The target is a DUF86 domain-containing protein from bacteria.

Target sequence: MVNVDIALRLLANIEGFIADLKSAGDITQERFLTDVRAQRFVERTLQIAIEACINLTHHIISDKRWREPSNYADAFMVLAEHGVITADQAQRYALMARFRNKIVHFYETVDPLQVFTIFKKRLGDFDDFVATLRAWLDRESSCGS

Starting binder sequence: YHGDPPEERLEEFFEEMEQIFDRAFREFDRRAAGKSPREQAEIAIEIFDYIRRKMEELFRKYF

In silico complex, binder last:
Amino acid sequence: MVNVDIALRLLANIEGFIADLKSAGDITQERFLTDVRAQRFVERTLQIAIEACINLTHHIISDKRWREPSNYADAFMVLAEHGVITADQAQRYALMARFRNKIVHFYETVDPLQVFTIFKKRLGDFDDFVATLRAWLDRESSCGS
Amino acid sequence: YHGDPPEERLEEFFEEMEQIFDRAFREFDRRAAGKSPREQAEIAIEIFDYIRRKMEELFRKYF
Repeated sequence: MVNVDIALRLLANIEGFIADLKSAGDITQERFLTDVRAQRFVERTLQIAIEACINLTHHIISDKRWREPSNYADAFMVLAEHGVITADQAQRYALMARFRNKIVHFYETVDPLQVFTIFKKRLGDFDDFVATLRAWLDRESSCGS
Repeated sequence: YHGDPPEERLEEFFEEMEQIFDRAFREFDRRAAGKSPREQAEIAIEIFDYIRRKMEELFRKYF
């Protein structure tokens, strides 16, 4: 049985971090690539948004007593194995987990253009994750099984 | 980040932002070490709530 209150709070946190990113959405590529401080803001906020997704995923896996993931990217594969997200979603979210690992462990190798691309083009992946998980939680709470 | 504030105020914004995240990450690492995924999720919620509140305050302060 999934604790819906914990899950909904984590979803709200993901939405909040993404809203912070969207509030900065007007910055041009040229300005972003030359402003290390803007780069850092986006990197940190993406990192924490991804970590919130990972924490929600681990919480669900633990409460459902599904197989223990071997790493952060694998946690999304466990969700896909159980039909919570699609295989395509799991691959996209796994790439975000790998990107987070690069920010945390290999910061000097982070490519600002990759960061900008995620910021401008991939925030919809978080919206998809939130929407998918909200729909799944609704089905879980209304299903008698 | 598109910025309307003067450059000096943007520098202060980013410095305060880094302090917020640094404190939050250290606190999570300290509290979550050795905890179950359920316990880590509960701690993470507290940390994420902290970051969200502080970043909201920071945005209002400078924008």

Every structure and every effect on binding described here is a computed prediction, not a measurement.

## Step 1: The N-terminus

Problem: What does Y1A/H2S, which shrinks the first two residues of the binder's opening loop, do to the complex?

Solution: Predicted stability is essentially unchanged, so the starting binder remains the parent sequence on which mutations are made. Y1 only grazes target A24, I27 and A38, and H2 grazes target S23. Neither replacement holds a lasting contact, but there seems to be little to lose.

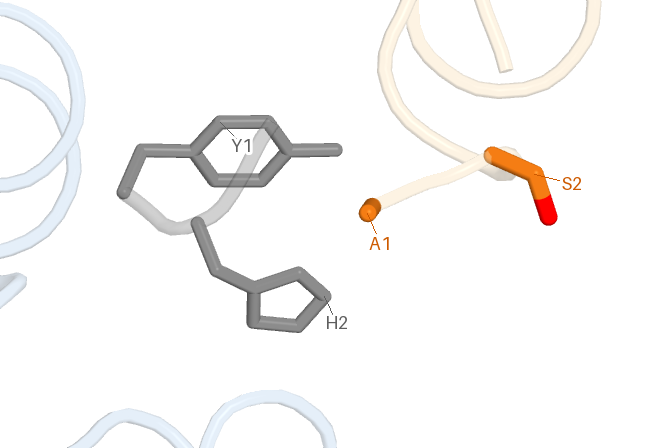
Y1A/H2S, with the old binder laid onto the new pose and old side chains in gray, new ones in orange and target residues, blue in other close-ups, too distant to appear. Each close-up shows one of several predicted models, with close polar atoms joined by dashes; the text follows the consensus of the predictions, so the two can differ.

## Step 2: Leucine at 48

Problem: Does it matter if F48L removes an aromatic ring from the binder's second helix?

Solution: The mutation is predicted to be neutral and is not kept. F48 rests against target L10, N13, F17, I48 and A52, while leucine retains N13, F17 and I48. The ring's extra reach apparently brings little net benefit.

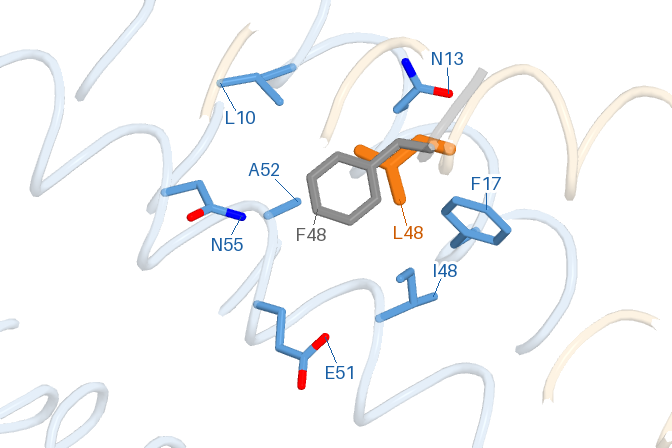
F48L among target L10, N13, F17, I48 and A52.

## Step 3: Positions 2 and 45

Problem: What follows from H2N/I45V, which alters the binder's opening loop and trims a carbon from a helix 2 side chain?

Solution: The modelled complex is about as stable as before, and the parent sequence stands. N2 loses histidine's faint contact with target S23. V45 gives up target I6 but keeps R9 and L10, while binder E18 settles against target R44. A slightly smaller hydrophobic residue seems acceptable at 45.

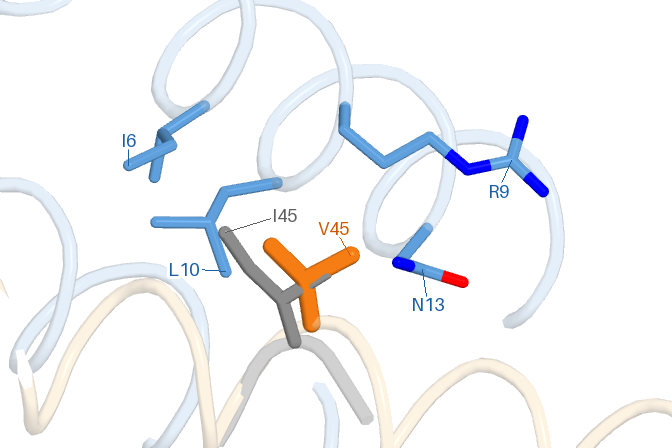
I45V beside target I6, R9, L10 and N13.

## Step 4: Tyrosine at 45

Problem: How does the same binder position respond to the larger side chain of I45Y?

Solution: This mutation is predicted to destabilize the complex greatly and is discarded. Isoleucine fits against target I6, R9 and L10, whereas the tyrosine variant cannot be placed reliably on the target. Since valine is tolerated, a reasonable inference is that the site suits compact aliphatic groups and lacks room for a phenol ring.

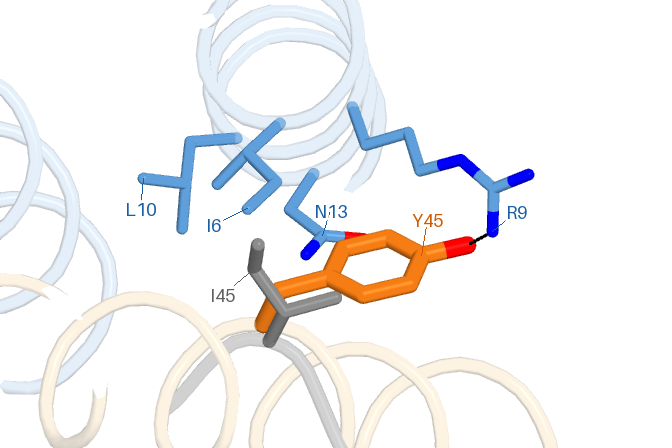
I45Y with target I6, R9, L10 and N13.

## Step 5: Arginine at 48

Problem: What if F48R puts a long, positively charged side chain on binder helix 2?

Solution: Severe destabilization is predicted, and the parent sequence keeps F48. No trustworthy arrangement emerges, so arginine's contacts are unknown. Phenylalanine's neighbours include target L10, F17, I48 and A52, and burying a bulky charge among these hydrophobic residues is probably costly.

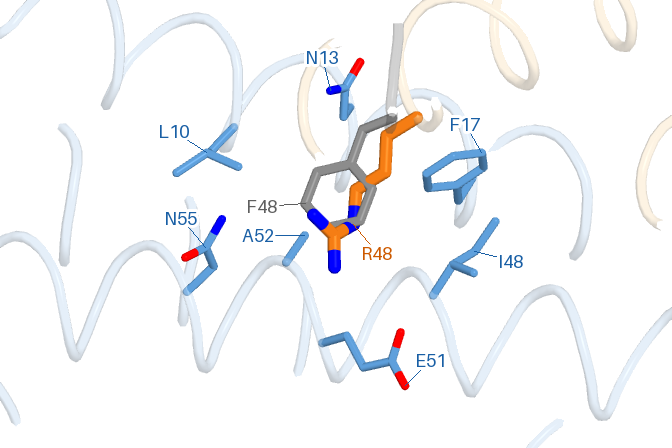
F48R and target L10, N13, F17, I48 and A52.

## Step 6: Positions 14 and 18

Problem: F14Y/E18I adds a hydroxyl and removes a charge on binder helix 1. How does the complex fare?

Solution: The pair is predicted to destabilize it and is dropped. In the parent sequence, F14 lies against target R37 and A38, and E18 forms salt bridges with target R40 and R44. The variant's placement is uncertain. Isoleucine cannot form those bridges, which may explain the loss, but the tyrosine could also contribute.

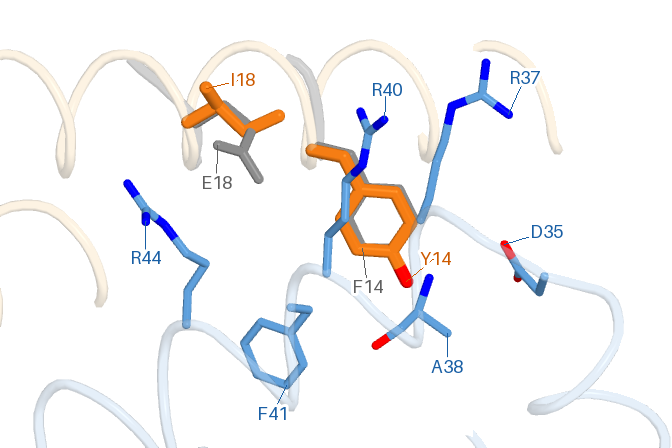
F14Y/E18I near target R37, A38, R40, F41 and R44.

## Step 7: Methionine at 25

Problem: What comes of F25M, trading a rigid ring on binder helix 1 for a flexible chain?

Solution: F25M is predicted to stabilize the complex and enters the parent sequence. F25 presses against target R44, Q47 and I48, while M25 only brushes R44 and Q47. These lighter contacts do not explain the gain, though a slimmer side chain might let the surrounding interface settle more easily.

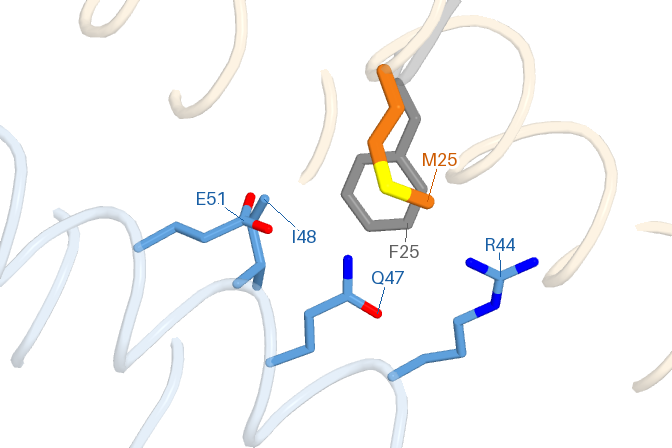
F25M facing target R44, Q47, I48 and E51.

## Step 8: Serine at 41

Problem: What is the effect of adding a hydroxyl to binder helix 2 through A41S?

Solution: No appreciable change in stability is predicted, so alanine stays. A41 sits against target H59, and serine hydrogen-bonds to target N55 and H59. Elsewhere, contacts come and go: binder E15 gains a salt bridge to target R37, for example, while binder P37 leaves target S62. The gains and losses may simply cancel.

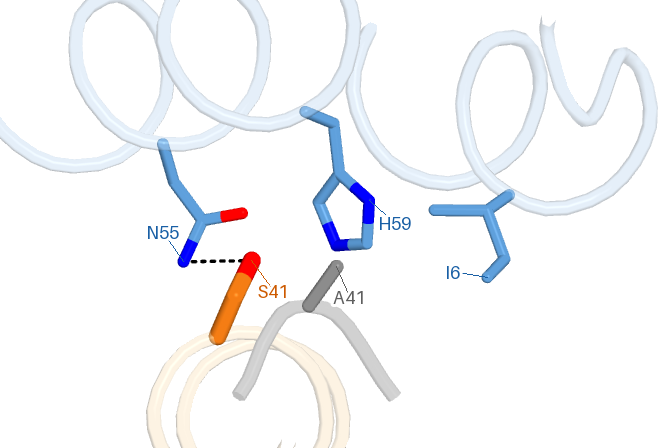
A41S next to target I6, N55 and H59.

## Step 9: Threonine at 52

Problem: On binder helix 2, R52T replaces a long, charged residue with a short, polar one. Does stability shift?

Solution: The prediction stays about level, and the mutation is not adopted. R52 lies along target N13 and F17, whereas threonine scarcely reaches F17. Arginine has no salt bridge to the target here, and its charge appears dispensable.

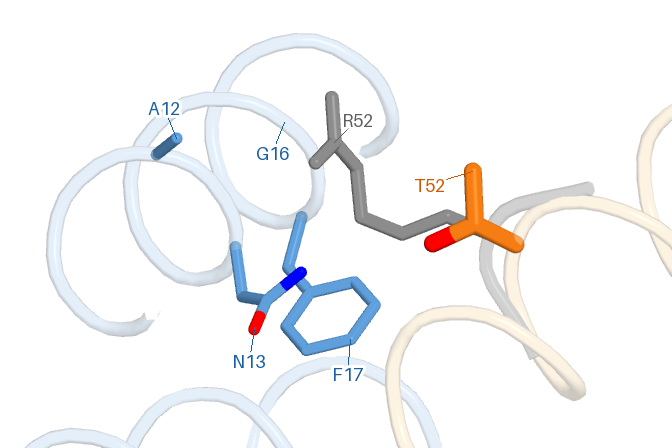
R52T opposite target A12, N13, G16 and F17.

## Step 10: Valine at 11

Problem: What happens when E11V makes an acidic position on binder helix 1 hydrophobic?

Solution: It is predicted to destabilize the complex, so E11 remains. Glutamate only skims target R37 in the current parent sequence, although the two form a salt bridge in the starting complex. Valine makes no persistent target contact. A polar side chain may be better suited to this spot beside an arginine, and valine's branching is also unfavorable in helices.

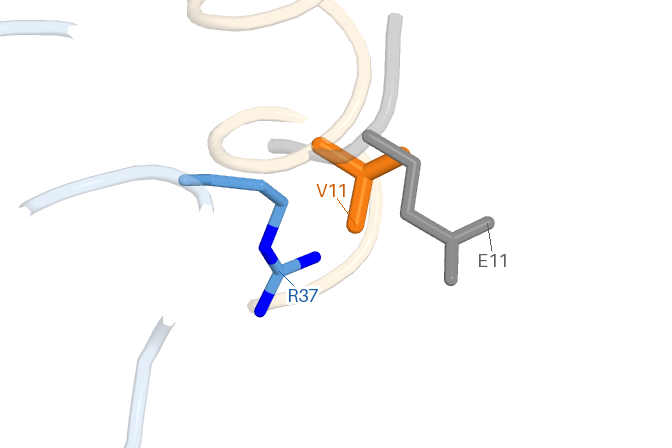
E11V with target R37.

## Step 11: Positions 52 and 59

Problem: R52M/F59V removes a charge and a ring from binder helix 2. What is their joint effect?

Solution: A large predicted destabilization rules the pair out. M52 touches target N13 and F17 just as arginine does, but V59 loses phenylalanine's contact with target F41. That casts suspicion on F59V, although neither mutation is tested alone.

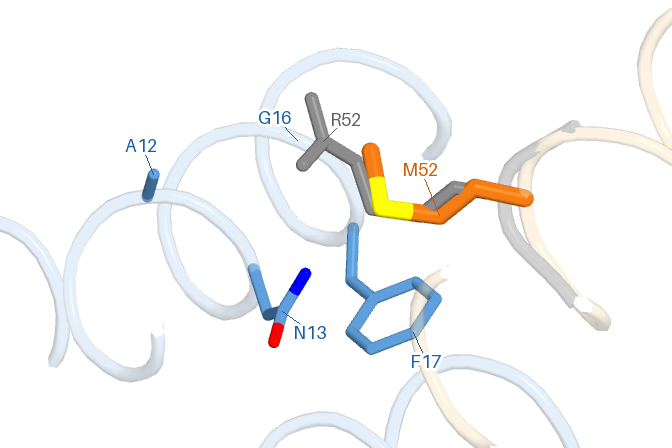
R52M alongside target A12, N13, G16 and F17.

## Step 12: Leucine at 52

Problem: How does a branched hydrophobic residue perform at binder position 52, with R52L as the sole mutation?

Solution: R52L is predicted to stabilize the complex and joins M25 in the parent sequence. Leucine preserves the contacts with target N13 and F17 and adds G16. Glycine leaves a hollow on a helix surface, and leucine plausibly covers it better than short threonine or slender arginine and methionine.

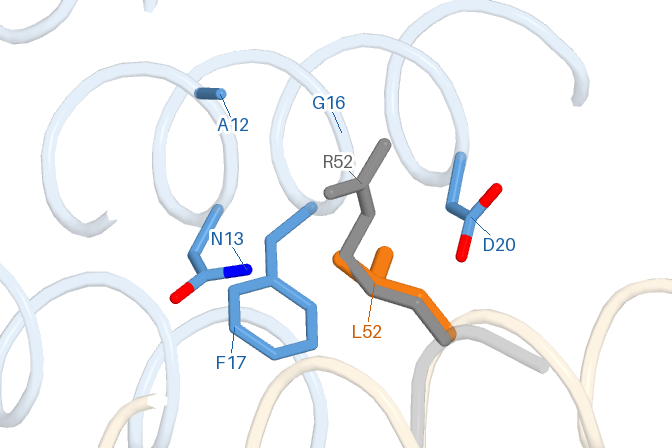
R52L with target N13, G16, F17 and D20.

## Step 13: Positions 11 and 48

Problem: What should we expect from E11Q/F48N, which places an amide side chain on each binder helix?

Solution: Together they are predicted to stabilize the complex greatly, and both are carried forward. E11's salt bridge to target R37, present in this parent sequence, fades to a light touch with glutamine. N48 gives up target L10, I48 and A52, stays against N13 and F17, and hydrogen-bonds to N13. Binder P37 and R38 gain contacts with target H58 and H59, respectively, while binder F21 loses target I48 and R38 loses target N3.

A small, neutral amide with a hydrogen-bond partner could suit position 48 where arginine does not, and offer something leucine and phenylalanine cannot. Still, the gain belongs to the pair, since neither mutation is isolated.

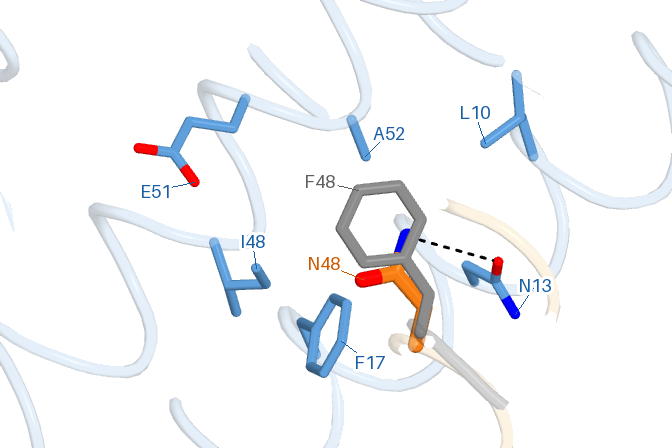
F48N amid target L10, N13, F17, I48 and A52.

## Step 14: Lysine at 59

Problem: What does F59K do by introducing a positive charge near the end of binder helix 2?

Solution: It is predicted to leave stability much the same, and F59 is retained. Phenylalanine's contact with target F41 gives way to a salt bridge with target D20. One interaction may substitute for the other, whereas valine in step 11 offers neither.

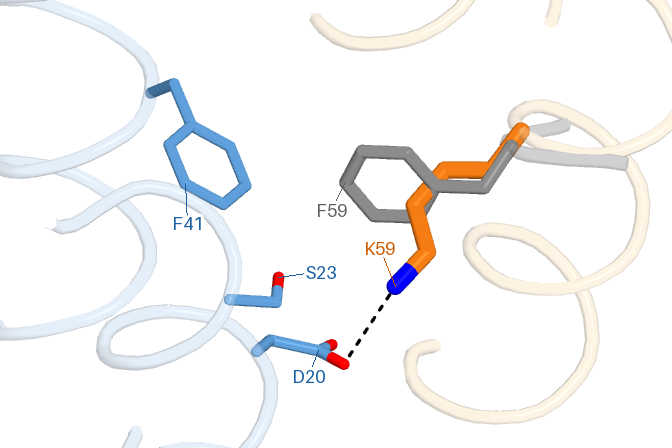
F59K near target D20, S23 and F41.

## Step 15: Positions 45 and 49

Problem: I45V/D49E shortens one side chain on binder helix 2 and lengthens another a turn away. Where does the balance fall?

Solution: The computed effect is negligible, leaving the parent sequence intact. V45 still meets target I6, R9 and L10. E49 keeps aspartate's salt bridge to target R9 but loses its hydrogen bond to target N13, and binder R38 slips off target I6. Preserving the hydrophobic patch and the charge pair seems sufficient.

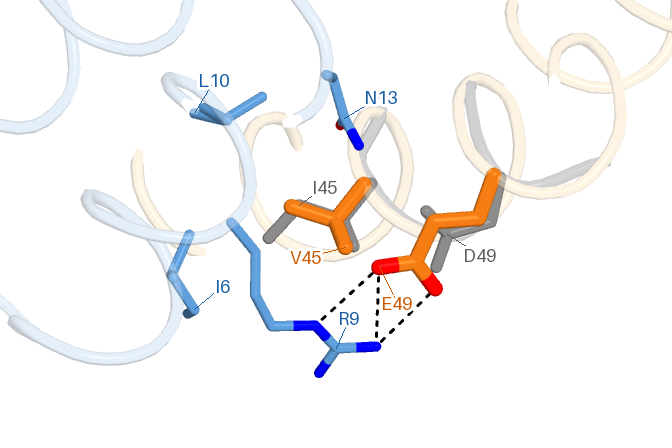
I45V/D49E beside target I6, R9, L10 and N13.

## Step 16: Methionine at 44

Problem: What results when A44M extends a small side chain on binder helix 2?

Solution: The mutation is predicted to destabilize the complex and is set aside. Alanine contacts target N55, and methionine additionally reaches L10, E51 and A52. Binder F21 regains target I48, but binder N48 loses its hydrogen bond to target N13, and binder P37 leaves target H58. The added bulk may push the helix away from more useful interactions.

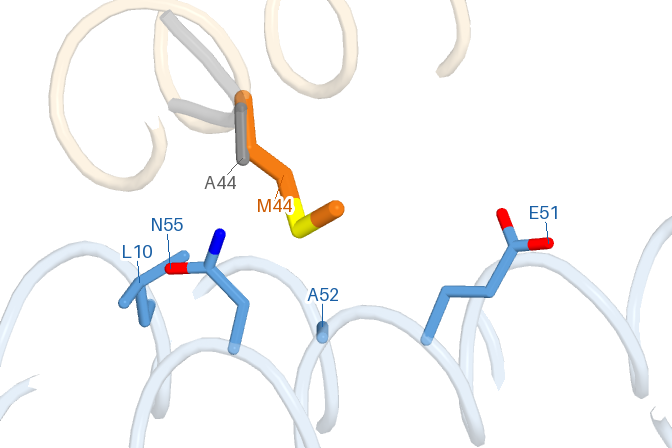
A44M among target L10, E51, A52 and N55.

## Step 17: Aspartate at 18

Problem: E18D keeps the charge on binder helix 1 while shortening the side chain. How does the complex respond?

Solution: Destabilization is predicted, so glutamate stays. E18 forms salt bridges with target R40 and R44, whereas aspartate pairs only with R44. Reach appears to matter along with charge.

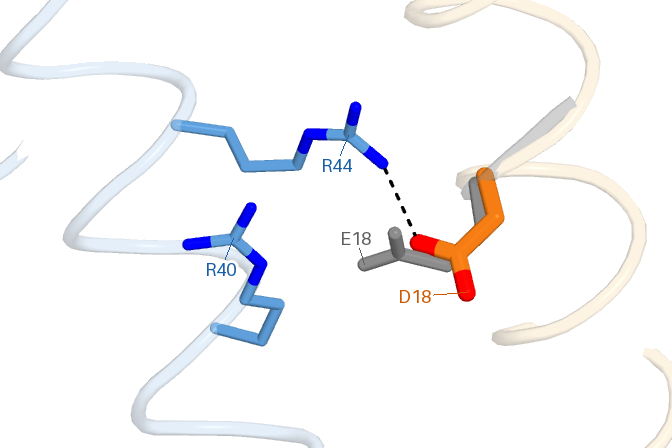
E18D facing target R40 and R44.

## What the target asks of a binder

The best design overall comes from step 13 and carries E11Q/F25M/F48N/R52L. Its complex is predicted to be far more stable than the starting one, with a confidently modelled interface.

Final binder sequence: YHGDPPEERLQEFFEEMEQIFDRAMREFDRRAAGKSPREQAEIAIEINDYILRKMEELFRKYF

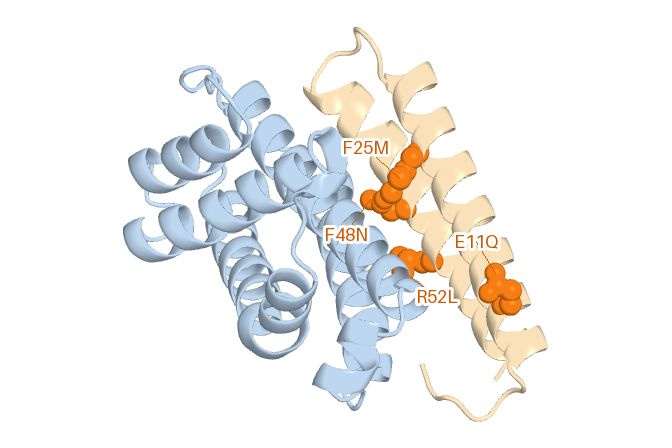
The whole final complex, with the target in pale blue, the binder in pale orange and side chains that differ from the start as orange spheres.

On binder helix 1, the predictions favor a glutamate at 18, long enough to reach target R40 and R44, and flexible methionine over phenylalanine at 25. In the final model, binder E7 and D22 add salt bridges to target R37 and R44, while binder F14, M17 and F21 cover the stretch from target R37 to T45.

On helix 2, they favor a small residue at 44, a compact aliphatic one at 45, and leucine at 52 over target G16 and F17. Asparagine at 48, bonded to target N13, is favored in combination with glutamine at 11. Either acid serves at 49 opposite target R9, and position 59 accepts phenylalanine against target F41 or lysine paired with target D20.

The predictions argue against methionine at binder position 44, tyrosine at 45, arginine at 48, valine at 11 and a shorter acid at 18, as well as the pairs F14Y/E18I and R52M/F59V. Overall, they favor side chains whose size and polarity match the site over those that merely touch more of the target.